# Designing a minibinder against a rice acetyltransferase

A site that mixes greasy side chains, exposed backbone and charges of both signs poses a chemical problem: a binder must cover nonpolar surface while compensating any polar group it takes out of water. Here the site belonged to probable glucosamine 6-phosphate N-acetyltransferase 2 from Oryza sativa subsp. japonica. All structures were computed predictions, and all outcomes were judged from their modelled interfaces, not measured.

Target sequence: MASTSPEPSTAAAVAETGCSVQIRRLEATDHEKGFVALLSQLSACPDLTASEFAACFADLAALGDDHVILVAEDPAAPESRILATGCLFVERKFLRGGGKVGHVEDVVVDAAARGRGLGLRVVRRLVEIAKEAGCYKVILDCTPELRAYYAKCGFVEKGVQMAIYF

Starting binder: RSVYAYLNYDRESFEAILAELEESGSMSPQSIQVLEDYIDDGDFEDAGEILRDFYESRGLEFRVV

Folding the sequences together gives this model.
């Protein structure tokens, strides 16, 4: 339930509600803000104990700036729930004289927070971070129906994903 | 060979097909979230484009009524 004052029901109230959403890096305490439940809307993500989450968080943090998880948090929502997330992995390579390629992964928006453009906001921020890190390109994979969606962030179709599942 | 999906470009029609796609599980979670985002925002042109690509990529026709 929205906790914002009824007085800001004008255009300013709508902007204020959108302005309350903060996009920041994942923190260890985000387990308590529904982060795992959010990921489960994307793919299999069984719940973790607090100690299991902390261990996974520490392992990923050890990758430093080559692994960035962003979250969209609404401080005005109950418990400052995480409403969206996305990941950037920076692949280091010998090509392009030791170049870098950004990979956008695991983009999900909470079902209750749809209609607010949070997905594209998260992706755009990940692309900016990749550019700031010196990546010469950023890539992702998507189903065909999402080509126009990611085109809004500047992505163009380049190929097809190939996968082996174990 | 083709299965048709007919859609009026209004909120009620888009919400009905979104509910069917969610219930059937035929559309990926990522595509569902984007489609729902456009429908909730009232961006029916973009929502329609997603549906067109979805059905056409599977050999089905998508038509506006």
């Amino acid at each position: 339930m929205a906790s914002t004052s009824p007085e800001p029901s004008t255009a300013a109230a709508v902007a204020e509600t959108g302005c309350s959403v903060q996009i920041r890096r994942l923190e260890a305490t985000d387990h308590e803000k529904g982060f795992v439940a959010l990921l489960s809307q994307l793919s299999a993500c069984p719940d973790l104990t607090a100690s299991e989450f902390a261990a996974c968080f520490a392992d990923l943090a050890a990758l430093g700036d080559d692994h960035v998880i962003l979250v969209a948090e609404d401080p005005a929502a109950p418990e400052s729930r995480i409403l969206a997330t996305g990941c950037l992995f920076v692949e280091r390579k010998f090509l392009r004289g030791g170049g870098k390629v950004g990979h956008v992964e695991d983009v999900v928006v909470d079902a209750a927070a749809r209609g607010r453009g949070l997905g594209l906001r998260v992706v755009r921020r990940l692309v900016e971070i990749a550019k700031e890190a010196g990546c010469y390109k950023v890539i992702l994979d998507c189903t065909p129906e999402l080509r126009a969606y990611y085109a809004k962030c500047g992505f163009v179709e380049k190929g097809v994903q190939m996968a082996i599942y174990f | 060979r083709s299965v048709y999906a007919y859609l009026n470009y209004d909120r009620e029609s888009f919400e009905a097909i979104l509910a069917e796609l969610e219930e059937s599980g035929s559309m990926s979670p990522q595509s569902i979230q984007v489609l729902e985002d456009y429908i909730d925002d009232g961006d029916f042109e973009d929502a329609g484009e997603i549906l067109r690509d979805f059905y056409e990529s599977r050999g089905l026709e998508f038509r506006v009524v």

The 65-residue binder met the target through its helices 2 and 3. Each design was made from, and compared with, the best so far, called the incumbent.

## Design 1: V34S

Binder V34, in helix 2, rested against target L146 and Y149. The binder carrying V34S was predicted to underperform the incumbent. It could not be placed confidently, perhaps because a small, polar serine covers those hydrophobic side chains poorly.

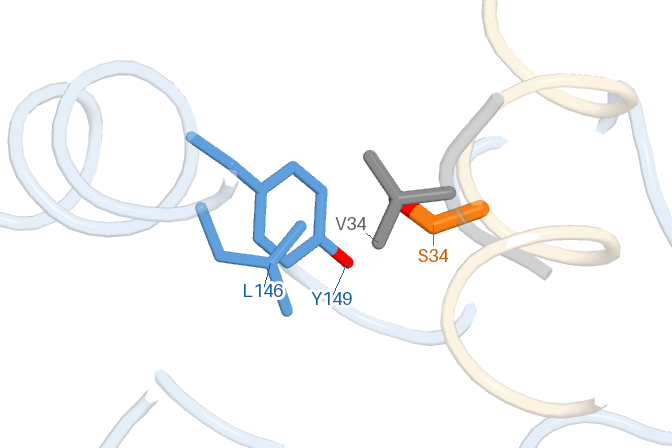
V34S laid onto the earlier pose beside L146 and Y149, with the old side chain gray, the new one orange and target residues blue. Only one of the repeated predictions is pictured each time, with dashes for its possible hydrogen bonds; some don't hold up in repeat predictions, and the text doesn't count them.

## Design 2: Q33M

Binder Q33, in helix 2, hydrogen-bonded to the backbone of target V107 and V109 and touched V108 and R114. With Q33M, predicted binding got better, and the edit was kept. Methionine lay against V108, V109 and R114, while binder P29 gained contact with target L42. Nonpolar packing apparently outweighed the lost hydrogen bonds.

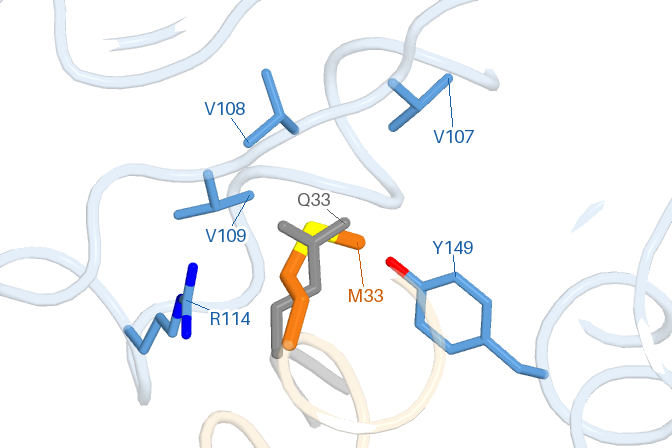
Q33M with target V107, V108, V109, R114 and Y149.

## Design 3: D46L

Binder D46, in helix 3, formed a salt bridge with target K152. With D46L in place, the modelled binder plausibly bound far worse. No reliable pose emerged. Leucine cannot pair with lysine, which may explain the loss.

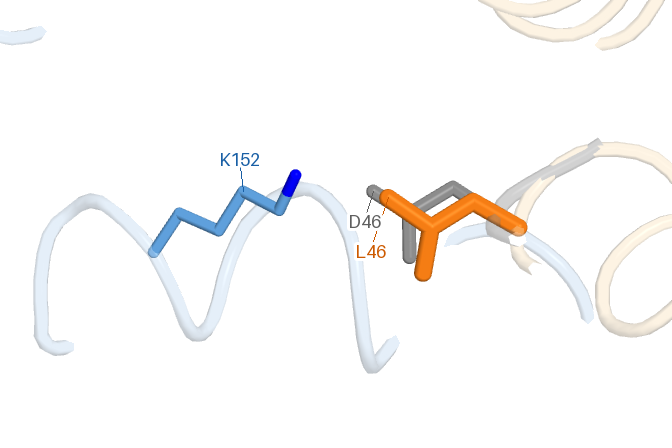
D46L with target K152.

## Design 4: Q30E and D40Q

In binder helix 2, Q30 touched target L42 and L146, while D40 only grazed R114 and G115. Q30E with D40Q seemed to help predicted binding, and both were kept. E30 lay against L146 and Y150, hydrogen-bonding to the tyrosine; Q40 met R114, and binder D37 gained contact with G115. Carboxylates accept hydrogen bonds well, but neither edit could be credited alone.

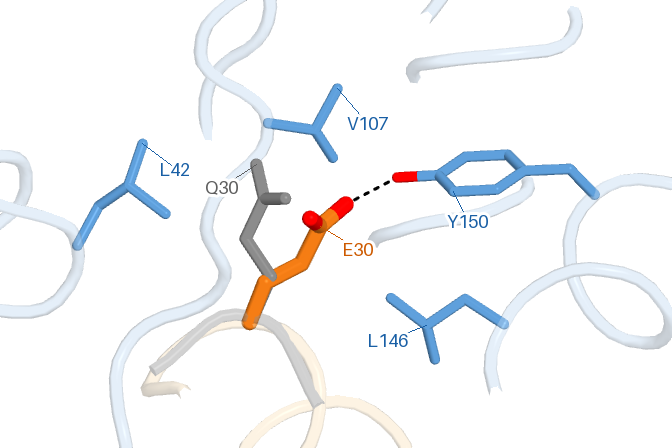
Q30E with target L42, V107, L146 and Y150.

## Design 5: D41T and D46E

Binder D41, in helix 2, touched target G115, and D46 paired with K152. Given D41T and D46E, the binder was expected to bind less readily. Both contacts survived, but binder D37 lost its hydrogen bond to the backbone of target R116. Preserving the charge pair was evidently not enough, though either edit could have been responsible.

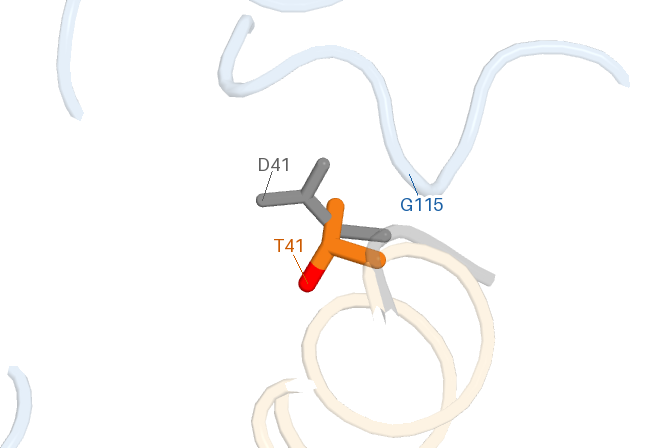
D41T with target G115.

## Design 6: M33K

Binder M33 nestled against target V107, V108, V109 and R114. The M33K design fell far below the incumbent in predicted binding. Its placement was uncertain. Lysine would probably bring an unpaired positive charge among valines and close to an arginine.

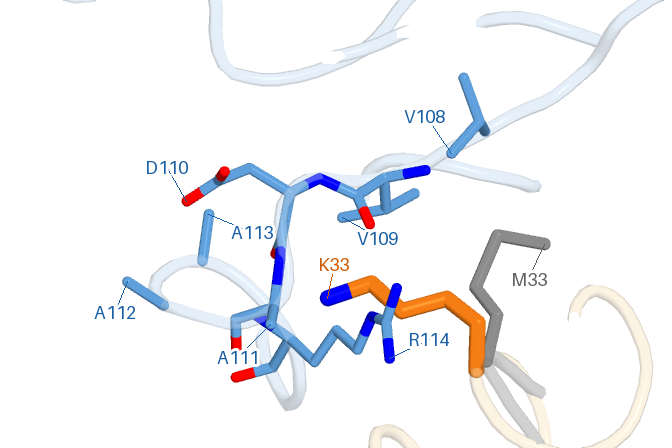
M33K laid onto the earlier pose, with target V108 through R114.

## Design 7: D46A and F54K

In binder helix 3, D46 paired with target K152 and F54 leaned on E145. With D46A and F54K, predicted binding got much worse. Neither new residue held a steady target contact. Binder S31 lost its T143 hydrogen bond and E145 packing, M33 traded V108 for Y149, and E22 and I32 reached R114. Removing two supports together may have shifted the interface.

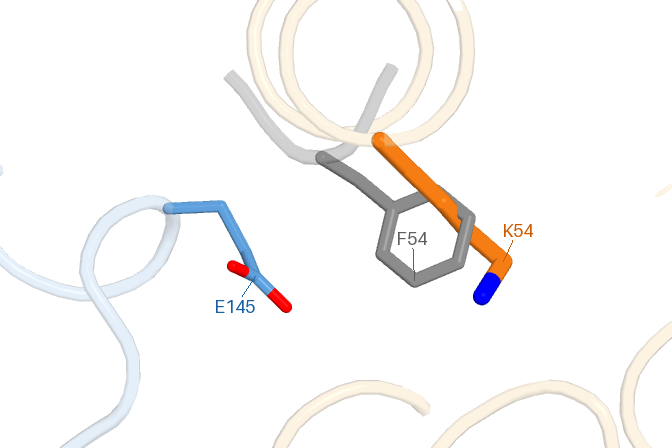
F54K with target E145.

## Design 8: Y38M and I50R

Binder Y38, in helix 2, lay against target Y149 and K152; I50, in helix 3, touched E145. With Y38M and I50R, the model suggested far weaker binding. It offered no trustworthy pose. Losing the aromatic ring or introducing a charge at a packing position could each have been costly.

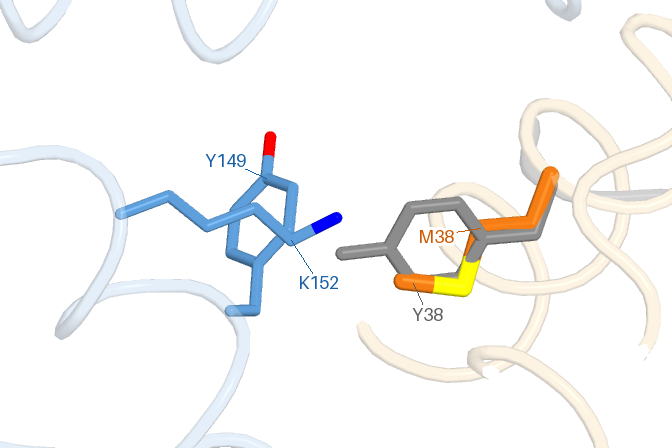
Y38M laid onto the earlier pose, with target Y149 and K152.

## Design 9: E30L and D53F

Binder E30 touched target L146 and hydrogen-bonded to Y150; D53, in helix 3, touched E145. E30L with D53F seemed to hurt predicted binding severely. The pose was unresolved. Leucine cannot make that hydrogen bond, and phenylalanine may suit charged surroundings poorly, but these effects were not separated.

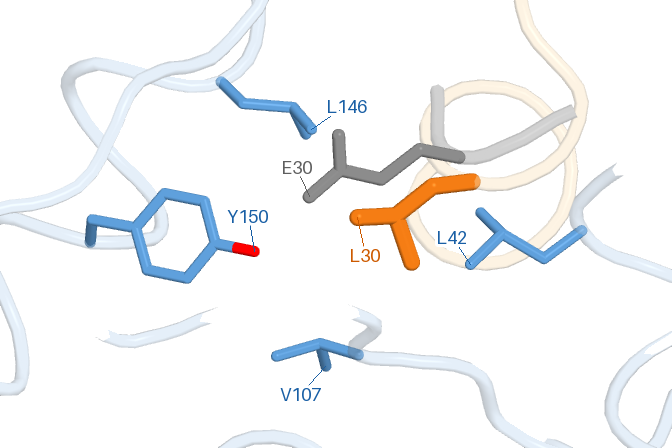
E30L with target L42, V107, L146 and Y150.

## Design 10: E36D

Binder E36, in helix 2, lay against target R114 and formed a salt bridge with it. After E36D, the binder was predicted to bind more readily and became the incumbent. Aspartate kept both interactions, while binder D37 lost its packing against G115. A shorter side chain has less flexibility to surrender, but the contacts themselves did not explain the gain.

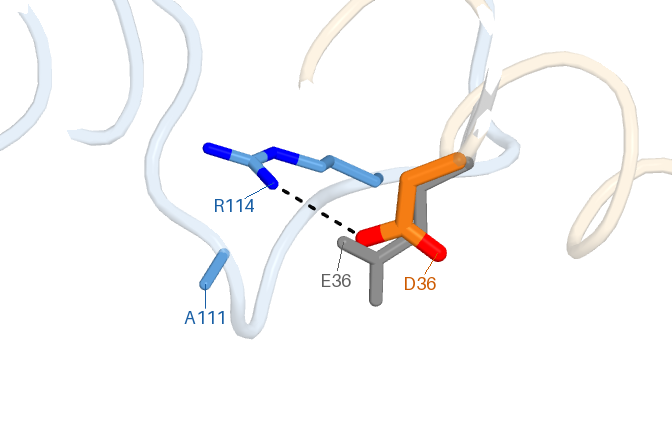
E36D with target A111 and R114.

## Design 11: D41A and D53E

Binder D41 touched target G115, and D53 touched E145. The design carrying D41A and D53E outperformed the incumbent in predicted binding, so both were kept. The old contacts remained, and the longer E53 reached target R147 to form a salt bridge. That bridge may have helped, as may alanine's preference for helices.

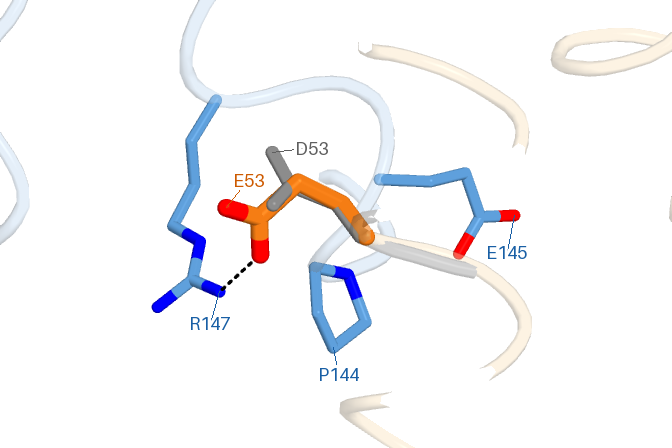
D53E with target P144, E145 and R147.

## Design 12: L7I

Binder L7, in strand 1, had no persistent target contact. With L7I, predicted binding stayed about where it was, and the incumbent stood. Isoleucine made no lasting contact either, as expected of a conservative edit away from the interface.

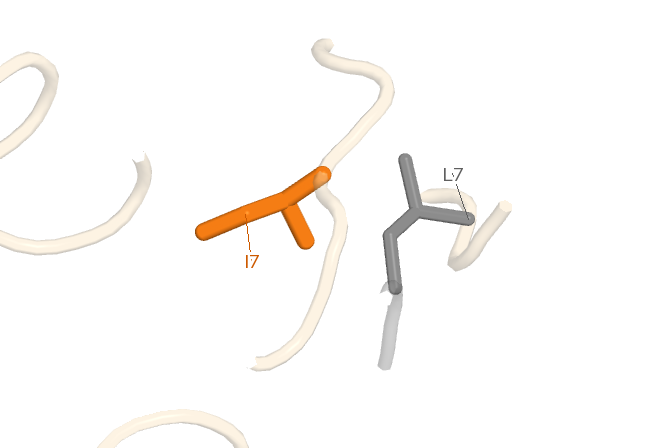
L7I, with the old binder laid onto the new pose and no target residue near enough to draw.

## Design 13: I50L and E53D

Binder I50 and E53 both touched target E145, and E53 also paired with R147. With I50L and E53D, the modelled binder plausibly bound about the same, so neither was kept. Both still touched E145, but the R147 bridge disappeared. That bridge may therefore have mattered little, unless leucine compensated.

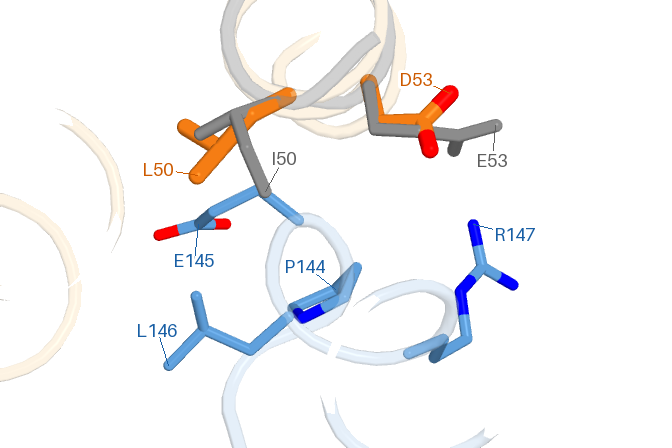
E53D and I50L with target P144, E145, L146 and R147.

## Design 14: V34L, Y38I and F54H

Binder V34 touched target L146 and Y149, Y38 touched Y149, and F54 touched E145. Together, V34L, Y38I and F54H appeared very damaging to predicted binding. Those contacts persisted, with L34 adding Y150 and I38 adding K152. Elsewhere, binder E30, S31 and D37 gained contacts, while P29 left target L42 and M33 left V107. Extra contacts evidently did not ensure a better fit, and no single edit could be blamed.

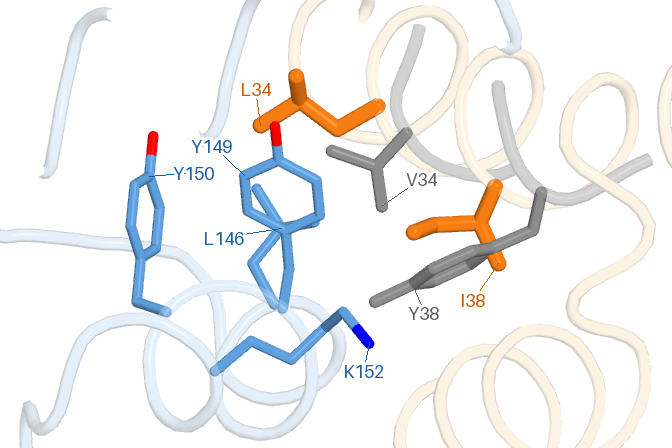
V34L and Y38I with target L146, Y149, Y150 and K152.

## Design 15: S2K and I50L

Binder S2, in a loop, made no lasting target contact, while I50 touched E145. Given S2K and I50L, the binder was expected to bind much as before, and the incumbent remained. K2 found no steady partner and L50 still touched E145, suggesting that either isomer suited position 50.

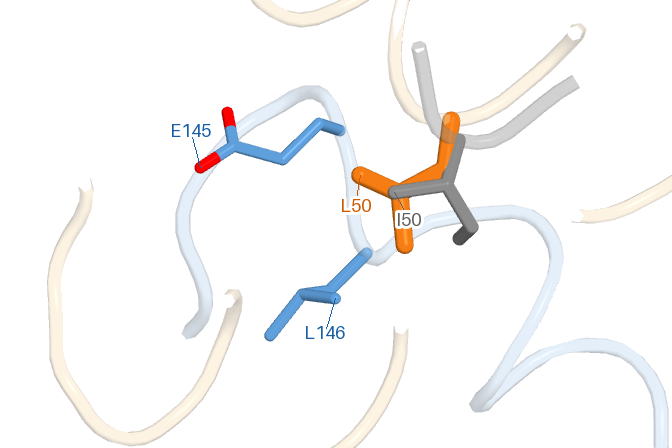
I50L with target E145 and L146.

## Design 16: P29R

Binder P29, in helix 2, rested on target L42. The P29R design roughly matched the incumbent in predicted binding and was not kept. Arginine retained L42 and hydrogen-bonded to the backbone of target S40. The cost of ordering a long side chain may have offset that bond.

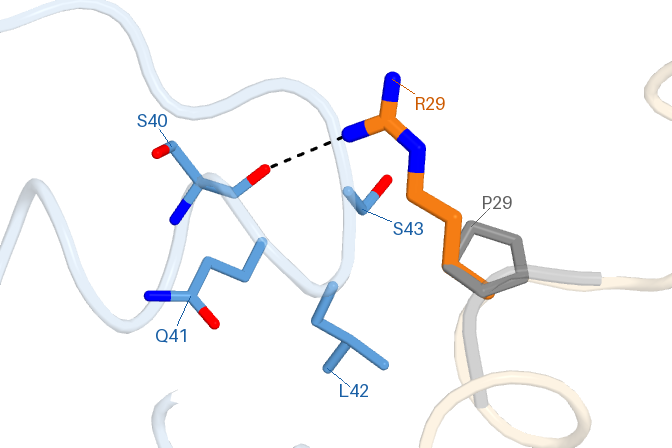
P29R with target S40, Q41, L42 and S43.

## Design 17: S28N

Binder S28, in a loop, only brushed target T143. With S28N, predicted binding was essentially unchanged, leaving the incumbent in place. Asparagine hydrogen-bonded to T143, perhaps merely replacing an equally good bond to water.

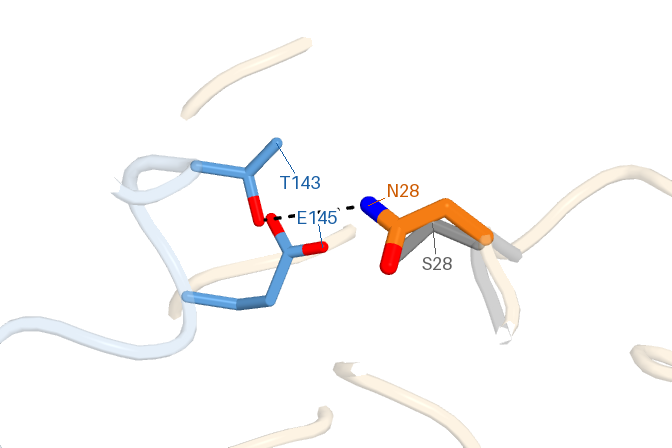
S28N with target T143 and E145.

## Design 18: P29R, I50L and V64R

Binder P29 touched target L42, I50 touched E145, and V64, in strand 2, had no stable target contact. With P29R, I50L and V64R, the model pointed to better binding, and all were kept. R29 again met L42 and the S40 backbone, L50 reached L146 as well as E145, and R64 held no steady contact. Small benefits may have added up, but V64R was never tried alone, so the source of the gain remained unclear.

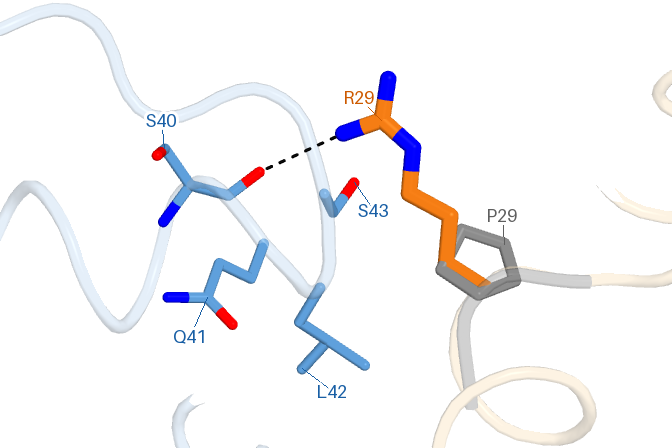
P29R with target S40, Q41, L42 and S43.

## What this target wants from a binder

Design 18 was best overall, with a confidently modelled interface and far better predicted binding than the start. It carried P29R, Q30E, Q33M, E36D, D40Q, D41A, I50L, D53E and V64R.

Final binder: RSVYAYLNYDRESFEAILAELEESGSMSRESIMVLDDYIQAGDFEDAGELLREFYESRGLEFRRV

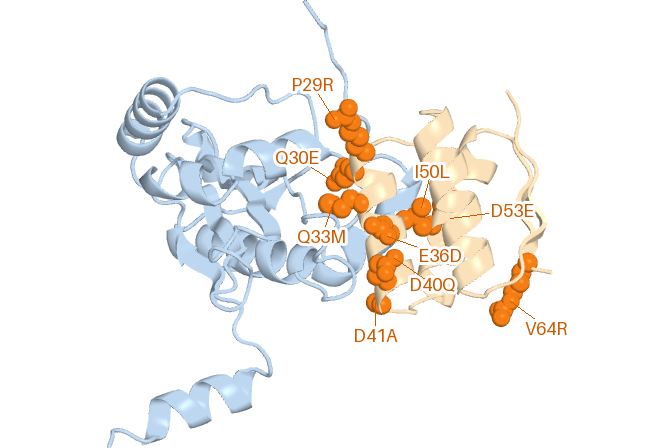
The final complex, with the target pale blue, the binder pale orange and side chains that differ from the start as orange spheres.

The predictions favored a nonpolar center on binder helix 2: methionine at 33 against target V108 and V109, and valine at 34 against L146 and Y149. Around it, they favored short acids, with binder D36 pairing with target R114 and D46 with K152. Binder E30, S31 and D37 supplied hydrogen bonds to target Y150, T143 and E145, and the G115 backbone, respectively, while R58 paired with E145, although 31, 37 and 58 were never varied.

Evidence from combined edits, which was less direct, favored keeping glutamate at 30, aromatic rings at 38 and 54, and leucine or isoleucine at 50. Position 53 accepted either acid, and 29 took proline or arginine.

The predictions argued against lysine at 33, serine at 34 and leucine at 46, and against assuming that another hydrogen bond or contact would by itself improve a design.